Researcher: The target is a putative integrase from Orientia tsutsugamushi, possibly just one domain: MDERRKINKERREKREKRLKLKNELTFGQVHVKYTEYSSLYHKSWKIMAQRVKRYLESLYNKKISEITKEDIQKIFDEITARKHYVTANSILKLLSPIFNKAIEWD

The starting design is a 69-residue minibinder: SKELEEELEIEGEAMLVAAFIGAVLASPEERKELFEEMMNSDFFKTLQKYDPESAKELEDFVRELFGLN

Predicted starting complex, target first:
Amino acid sequence: MDERRKINKERREKREKRLKLKNELTFGQVHVKYTEYSSLYHKSWKIMAQRVKRYLESLYNKKISEITKEDIQKIFDEITARKHYVTANSILKLLSPIFNKAIEWD
Amino acid sequence: SKELEEELEIEGEAMLVAAFIGAVLASPEERKELFEEMMNSDFFKTLQKYDPESAKELEDFVRELFGLN
Repeated sequence: MDERRKINKERREKREKRLKLKNELTFGQVHVKYTEYSSLYHKSWKIMAQRVKRYLESLYNKKISEITKEDIQKIFDEITARKHYVTANSILKLLSPIFNKAIEWD
Repeated sequence: SKELEEELEIEGEAMLVAAFIGAVLASPEERKELFEEMMNSDFFKTLQKYDPESAKELEDFVRELFGLN
């Protein structure tokens, strides 16, 4: 009976501690880890992944806790500005649950 | 068509940007939900229809980036 509740509490506490540590890092510090491993195995998207780095540069030196929806919106506005008939906003909306869940958990 | 290819390129770049942002900002559980929404997006369904090999490679790339198996 109490073992299940204890396991769930431990998982929640571990998640909370991990989130606190991650929020002390900058976007760039975390992002570099992912780009080095991923690019080795996906040739058709490797070139595209390198080209999109320029859109992420404005985030690189920001602490994760300091990144706002406005920061992200500006990036997707920049992507959209390349063509008159295409909008990146449909893709940006996929990120909404990340921000909305944070609000709900307050 | 050339216009469709350009649309897929822009949306593909947007998808990769969203994937990197998600990888950094999202929890493991949020990554799983985000991945499912990405694979069910109108863009991804269009890419699967137009260029299924590229769609599979993108799916595999994002799955690996998010640490999903």

Where does it sit?

Modeller: Its first helix lies along a mostly helical target surface, where Phe27, Leu56, Phe76, Ile91 and Leu95 form a hydrophobic stretch with Arg51, Lys83 and Lys101 nearby. Its second helix meets target Leu94, and its fourth meets Tyr34 and Trp45. All structures and binding changes here are computed predictions, not observations. Each binder mutant is compared with the reference, the best design so far.

Researcher: What does E6D/E33D/F43R/E64N do?

Modeller: It ranks about the same, so the reference stays. Binder Arg43 keeps phenylalanine's contact with target Ile91 and adds a hydrogen bond to Ser90, while binder Asp6 shifts from target Lys83 to Tyr85. The other two replacements only graze the target.

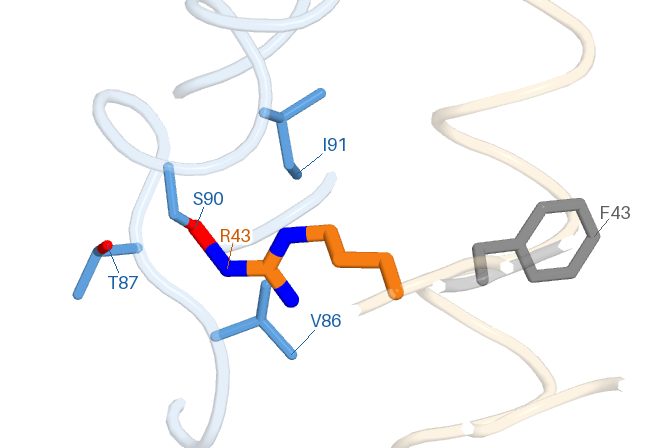
F43R beside target Ser90 and Ile91, with the old side chain gray, the new one orange and target residues blue. In every panel, a dashed line is a polar contact in that particular model; the discussion ignores those that don't recur across predictions.

Researcher: And I21D?

Modeller: The calculation strongly disfavors it, and gives no reliable binding arrangement. Binder Ile21 nestles among target Phe27, Leu56, Ile72 and Leu95. Aspartate there would probably bury a charge with nothing to compensate for losing its water.

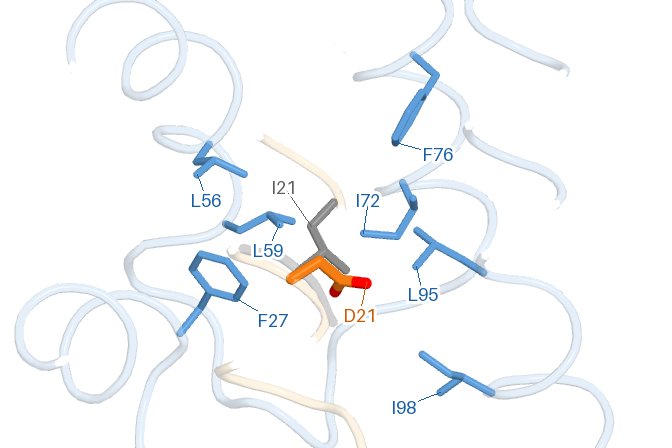
I21D, laid onto the reference pose, among target Phe27, Leu56, Ile72 and Leu95.

Researcher: What about E11R/A26R/E30W/E64I?

Modeller: It ranks worse. Binder Arg26 trades alanine's contact with target Ile98 for Glu104 and Trp105, and binder Trp30 leans on target Lys101. Although all four new side chains make contacts, binder Ala14, Met15 and Leu16 each lose one, which may outweigh the gains.

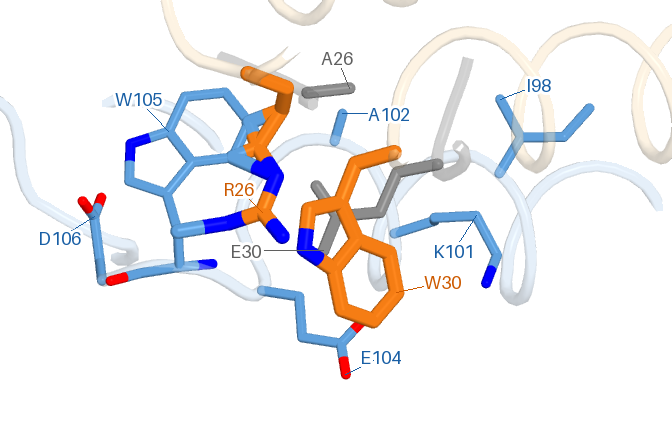
A26R/E30W near target Ile98, Lys101, Glu104 and Trp105.

Researcher: How does E64F/L65N fare?

Modeller: The modelled interface improves, and this mutant becomes the reference. In the binder's fourth helix, Phe64 rests against target Tyr37, which glutamate only brushed, and Asn65 keeps leucine's contact with target Tyr34. Pairing aromatic rings plausibly helps, but the two replacements cannot be judged separately.

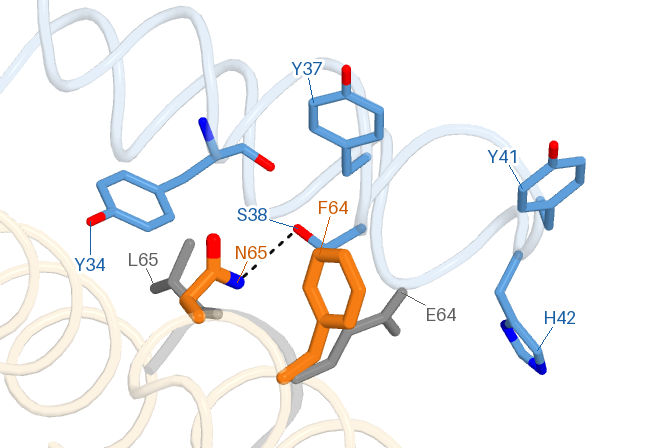
E64F/L65N beside target Tyr34 and Tyr37.

Researcher: What happens with I10L/E30P/F43M/L58A?

Modeller: Computed binding goes down sharply, with no trustworthy placement. In the reference, binder Ile10, Phe43 and Leu58 touch target Arg82, Ile91 and Trp45 respectively, and binder Glu30 forms a salt bridge with target Lys101. Proline removes that charge and could distort the second helix, though any of the four may contribute.

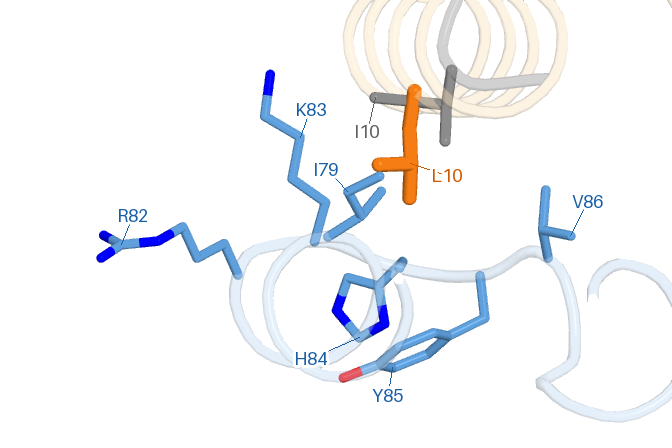
I10L near target Arg82, Lys83 and Val86.

Researcher: And E6D/V17T/F20M/A26L?

Modeller: It is favored by the calculation and takes over as the reference. Binder Asp6 retains the salt bridge to target Lys83 and adds a hydrogen bond to Tyr85. Binder Leu26 reaches target Pro97 and Lys101 as well as Ile98. Binder Thr17 keeps target Phe76 and Ile79 but releases Val52 and Tyr55, while binder Met20 exchanges target Val52 for Tyr37. The added polar bond and wider hydrophobic coverage may help, but the credit belongs to the set.

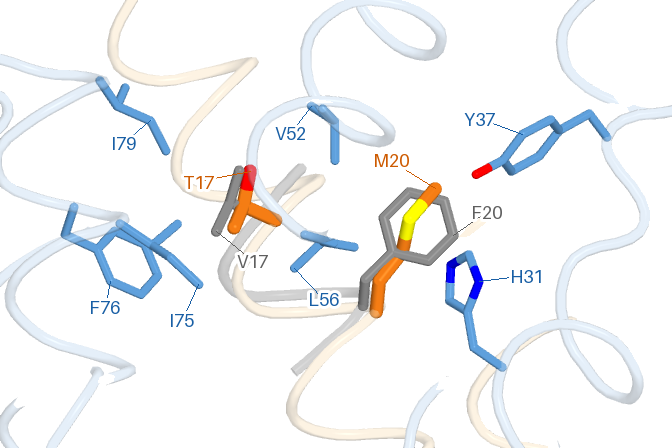
V17T/F20M among target His31, Tyr37, Leu56, Phe76 and Ile79.

Researcher: What does K2Q/E9S change?

Modeller: The ranking holds level, and the reference is kept. Binder Ser9 gives up glutamate's salt bridges to target Arg51, Arg82 and Lys83, while binder Gln2 removes a positive charge near target Lys83. Reduced repulsion may offset the loss, or those bridges may be worth little.

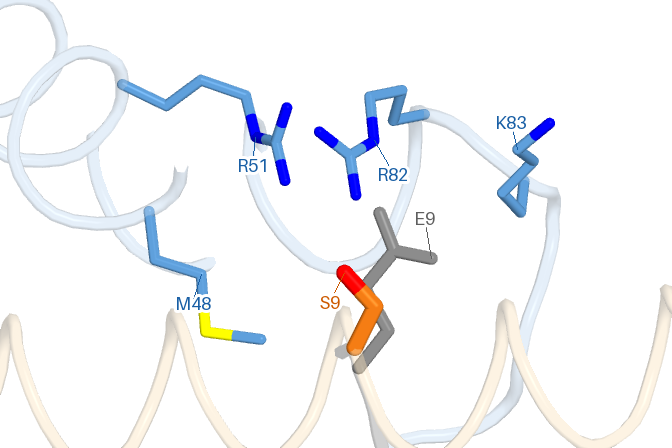
E9S near target Arg51, Arg82 and Lys83.

Researcher: How about E13G/D60P?

Modeller: The modelled interface deteriorates. Binder Glu13 forms salt bridges with target Arg51 and Arg82 and a hydrogen bond with Tyr55, none of which glycine can supply. Binder position 60 hardly meets the target either way. Glycine and proline also tend to destabilize helices, so the cause may lie partly in the fold.

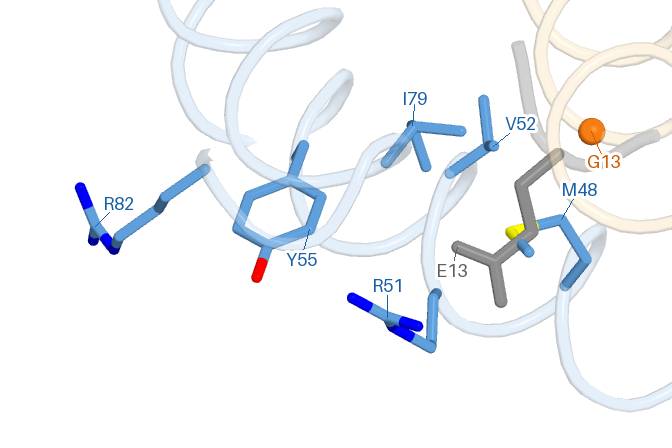
E13G near target Arg51, Tyr55 and Arg82.

Researcher: And G22N/S41A?

Modeller: This one is disfavored. Binder Asn22 presses against target Ile98, which glycine only skimmed, and binder Ala41 loses serine's faint contacts around target Ser90. A polar amide may be a poor neighbor for isoleucine, though that replacement is not isolated.

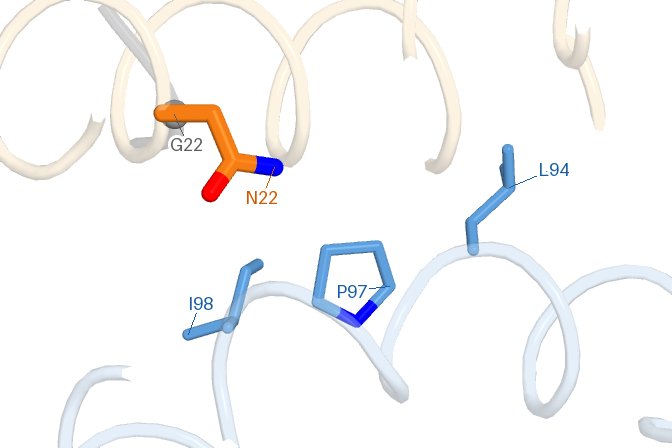
G22N beside target Leu94, Pro97 and Ile98.

Researcher: What comes of E11A/L25M/L34A/M38W?

Modeller: It ranks far worse, and the binder shifts position. Binder Ala11 loses glutamate's hydrogen bonds to the backbone of target Ser90 and Ile91. Binder Met25 meets target Phe27, Ile67 and Ile98, while binder Ala34 and Trp38 both contact target Leu94. The new packing apparently cannot make up for the lost bonds and altered seating.

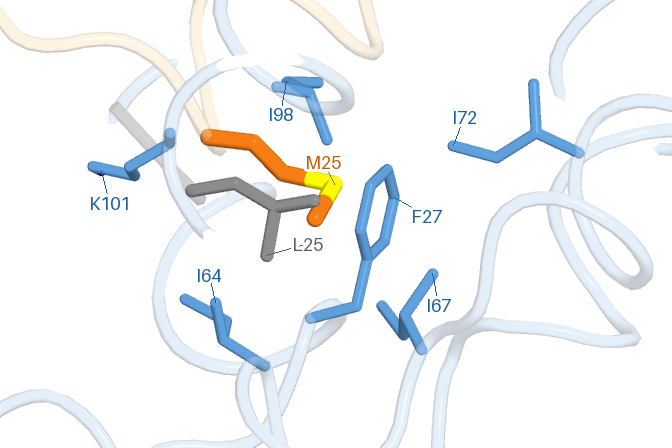
L25M among target Phe27, Ile67 and Ile98.

Researcher: What about D6S/N65R?

Modeller: Computed binding goes down. Binder Arg65 gains a hydrogen bond to target His31 and packs against Tyr34, but binder Ser6 loses both the salt bridge to target Lys83 and the hydrogen bond to Tyr85. Losing aspartate's two links is a plausible cause.

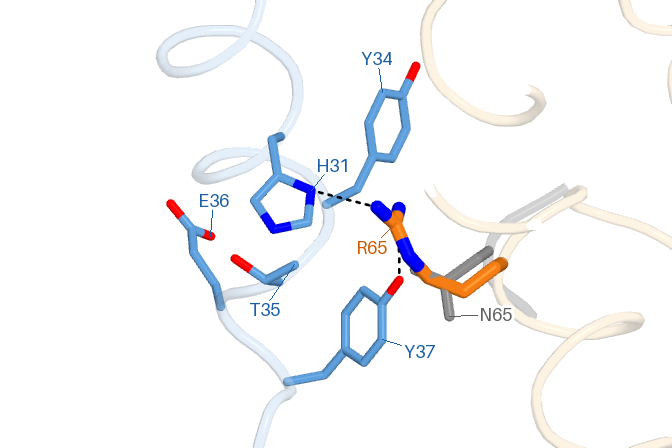
N65R beside target His31 and Tyr34.

Researcher: And T17Y?

Modeller: It ranks worse. Binder Tyr17 spreads over target Val52, Tyr55, Leu56, Ile75 and Ile79, but loses threonine's contact with Phe76. Binder Glu9 also loses its bridges to target Arg82 and Lys83. The ring may be too bulky for a spot that accommodates valine or threonine.

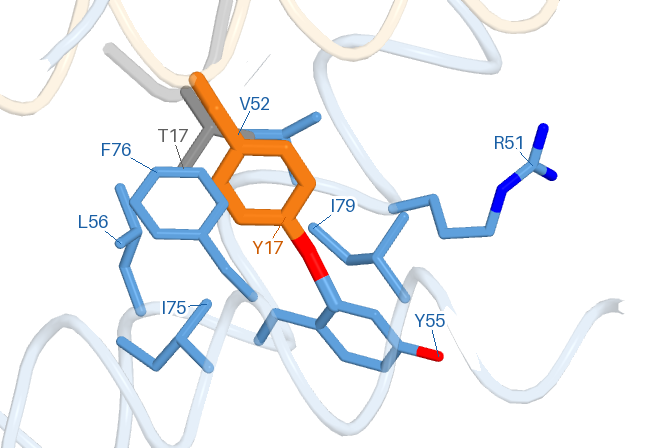
T17Y among target Val52, Tyr55, Phe76 and Ile79.

Researcher: How does I10D/L25D do?

Modeller: It is heavily disfavored, and its position on the target is uncertain. Binder Ile10 lies against target Arg82, Lys83 and Val86, while binder Leu25 sits loosely near target Ile64, Ile67, Ile72 and Ile98. Despite nearby positive charges, aspartate probably suits one or both of these partly hydrophobic settings poorly.

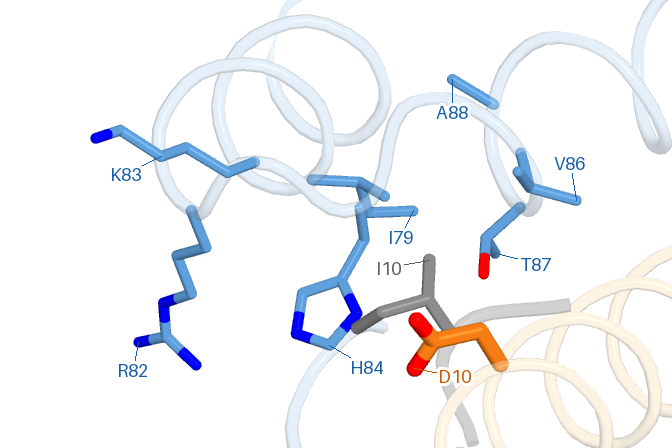
I10D near target Arg82, Lys83 and Val86.

Researcher: And E13Q/N65Q?

Modeller: The calculation disfavors the pair. Binder Gln13 touches target Val52 but loses glutamate's links to Arg51, Arg82 and Tyr55. Binder Gln65 adds a hydrogen bond to the backbone of target Tyr34. Glutamine nearly matches glutamate in shape, so the charge may matter here, although a second replacement again clouds the inference.

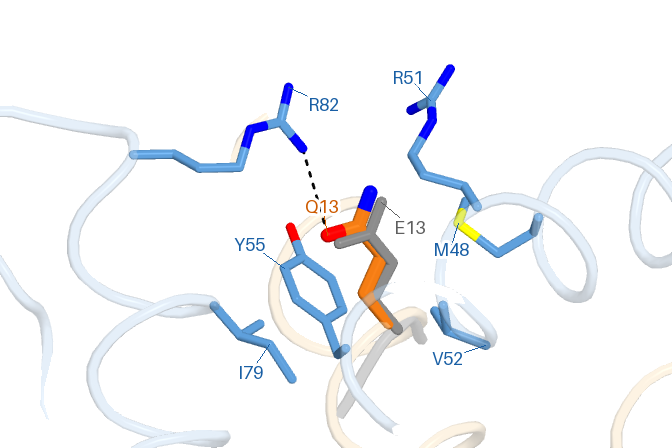
E13Q near target Arg51, Val52, Tyr55 and Arg82.

Researcher: What does T17Y/E30W give?

Modeller: Computed binding goes down steeply, and no dependable arrangement emerges. Besides putting a large ring where binder Thr17 meets target Phe76 and Ile79, it removes binder Glu30's salt bridge to target Lys101. T17Y alone costs less, suggesting that E30W adds harm in this combination.

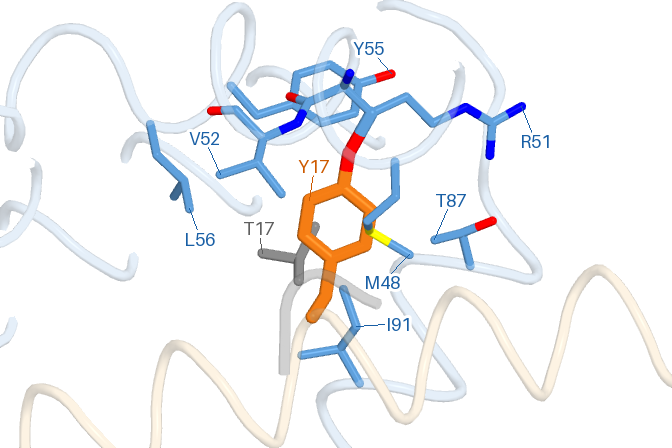
T17Y near target Val52, Tyr55 and Leu56.

Researcher: And E37K?

Modeller: It ranks better and becomes the reference. Binder position 37, in the second helix, touches target Leu94 with either side chain, so its direct contact does not explain the result. Elsewhere, binder Ile10, Leu25 and Leu34 gain packing with target Thr80, Lys101 and Leu94 respectively, perhaps reflecting a small adjustment in fit.

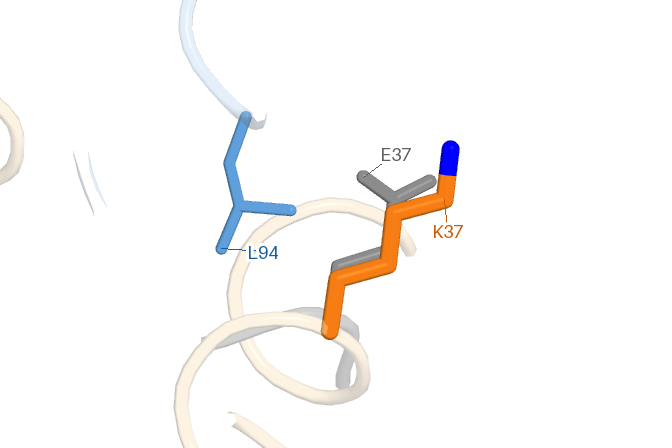
E37K beside target Leu94.

Researcher: What about D6I?

Modeller: The modelled interface deteriorates. Binder Ile6 only brushes target Lys83, losing aspartate's salt bridge there and its hydrogen bond to Tyr85. Binder Ile10 also loses target Thr80 and Val86. As with serine, this suggests that the target's loop prefers an acidic partner.

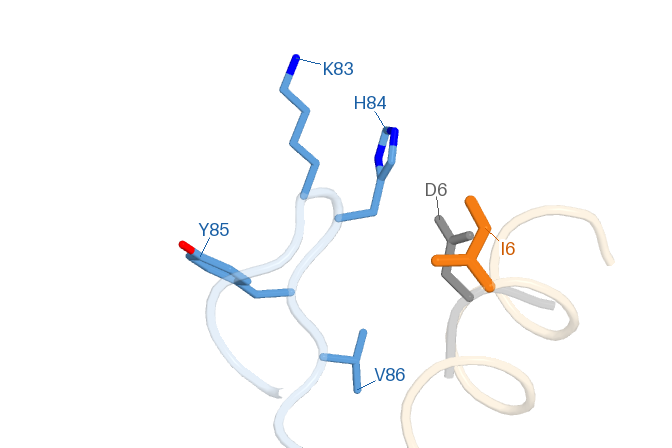
D6I beside target Lys83 and Tyr85.

Researcher: How does E7A/L25F/L34Y/E57L fare?

Modeller: It ranks much worse. Binder Phe25 reaches a broad patch including target Ile64, Ile98 and Trp105, and binder Tyr34 hydrogen-bonds to the backbone of target Leu94. However, binder Leu57 loses glutamate's hydrogen bonds to target Ser44, and binder Ala7 loses target Val86. The larger rings may also disturb the fit, since binder Glu11 loses its bond to the backbone of target Ser90.

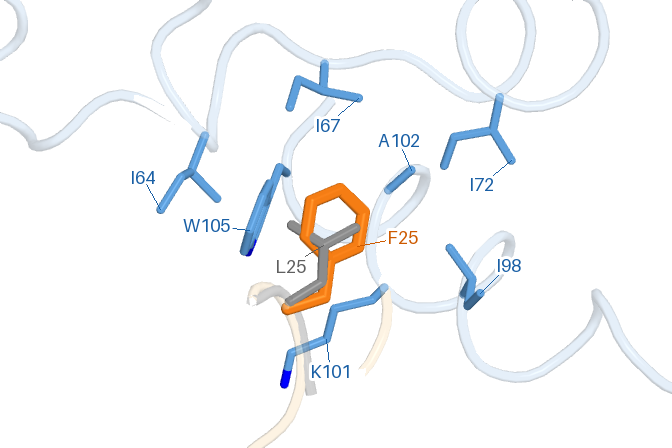
L25F among target Ile64, Ile67, Ile98 and Trp105.

Researcher: And M15W/S41M/D42N/L58H?

Modeller: Computed binding goes down. Binder Trp15 loses methionine's packing against target Ile91, and binder Asn42 lacks the backbone hydrogen bond that Asp42 makes to target Ser90. Binder Met41 gains target Leu94 and binder His58 gains target Met48, but these apparently do not compensate.

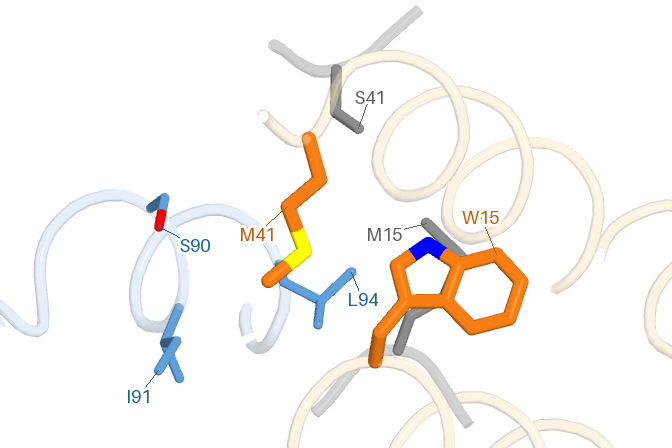
M15W/S41M near target Ser90, Ile91 and Leu94.

Researcher: Which design comes out best overall?

Modeller: The one carrying E6D/V17T/F20M/A26L/E37K/E64F/L65N. It ranks far better than the start, with a confidently predicted interface: SKELEDELEIEGEAMLTAAMIGAVLLSPEERKELFEKMMNSDFFKTLQKYDPESAKELEDFVRFNFGLN

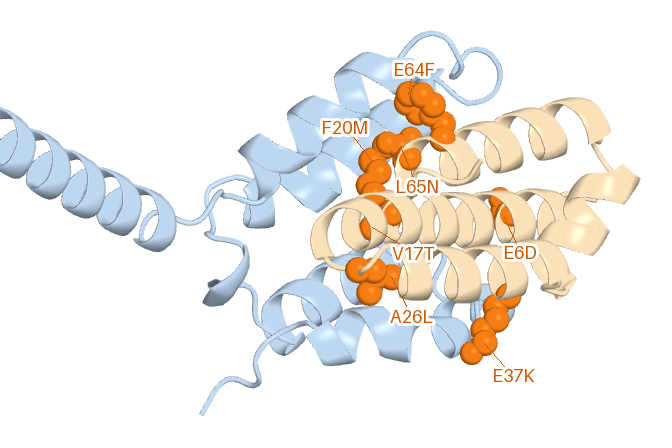
The whole final complex, with the target pale blue, the binder pale orange and side chains that differ from the start as orange spheres.

Researcher: So what does this target want from a binder?

Modeller: The predictions favor a helix with a closely fitted hydrophobic face and acidic residues toward its beginning. Single replacements give the clearest support: binder Ile21 in the pocket around target Phe27 and Leu56, a compact side chain at binder position 17 against target Phe76 and Ile79, and binder Asp6 facing target Lys83 and Tyr85. Lysine is also preferred to glutamate at binder position 37, for unclear reasons.

Combined replacements suggest keeping binder Glu13 for target Arg51 and Arg82, binder Glu11 for the backbone of target Ser90 and Ile91, binder Glu30 for target Lys101, and binder Glu57 for target Ser44. They also point to hydrophobic side chains at binder Ile10, Leu25 and Leu26, and an aromatic ring at binder position 64 against target Tyr37.

The calculation argues against burying aspartate in the hydrophobic face, placing a bulky ring at binder position 17 and, more tentatively, putting proline in the helices. Extra contacts from larger side chains often accompany lower predicted binding when existing polar links are lost.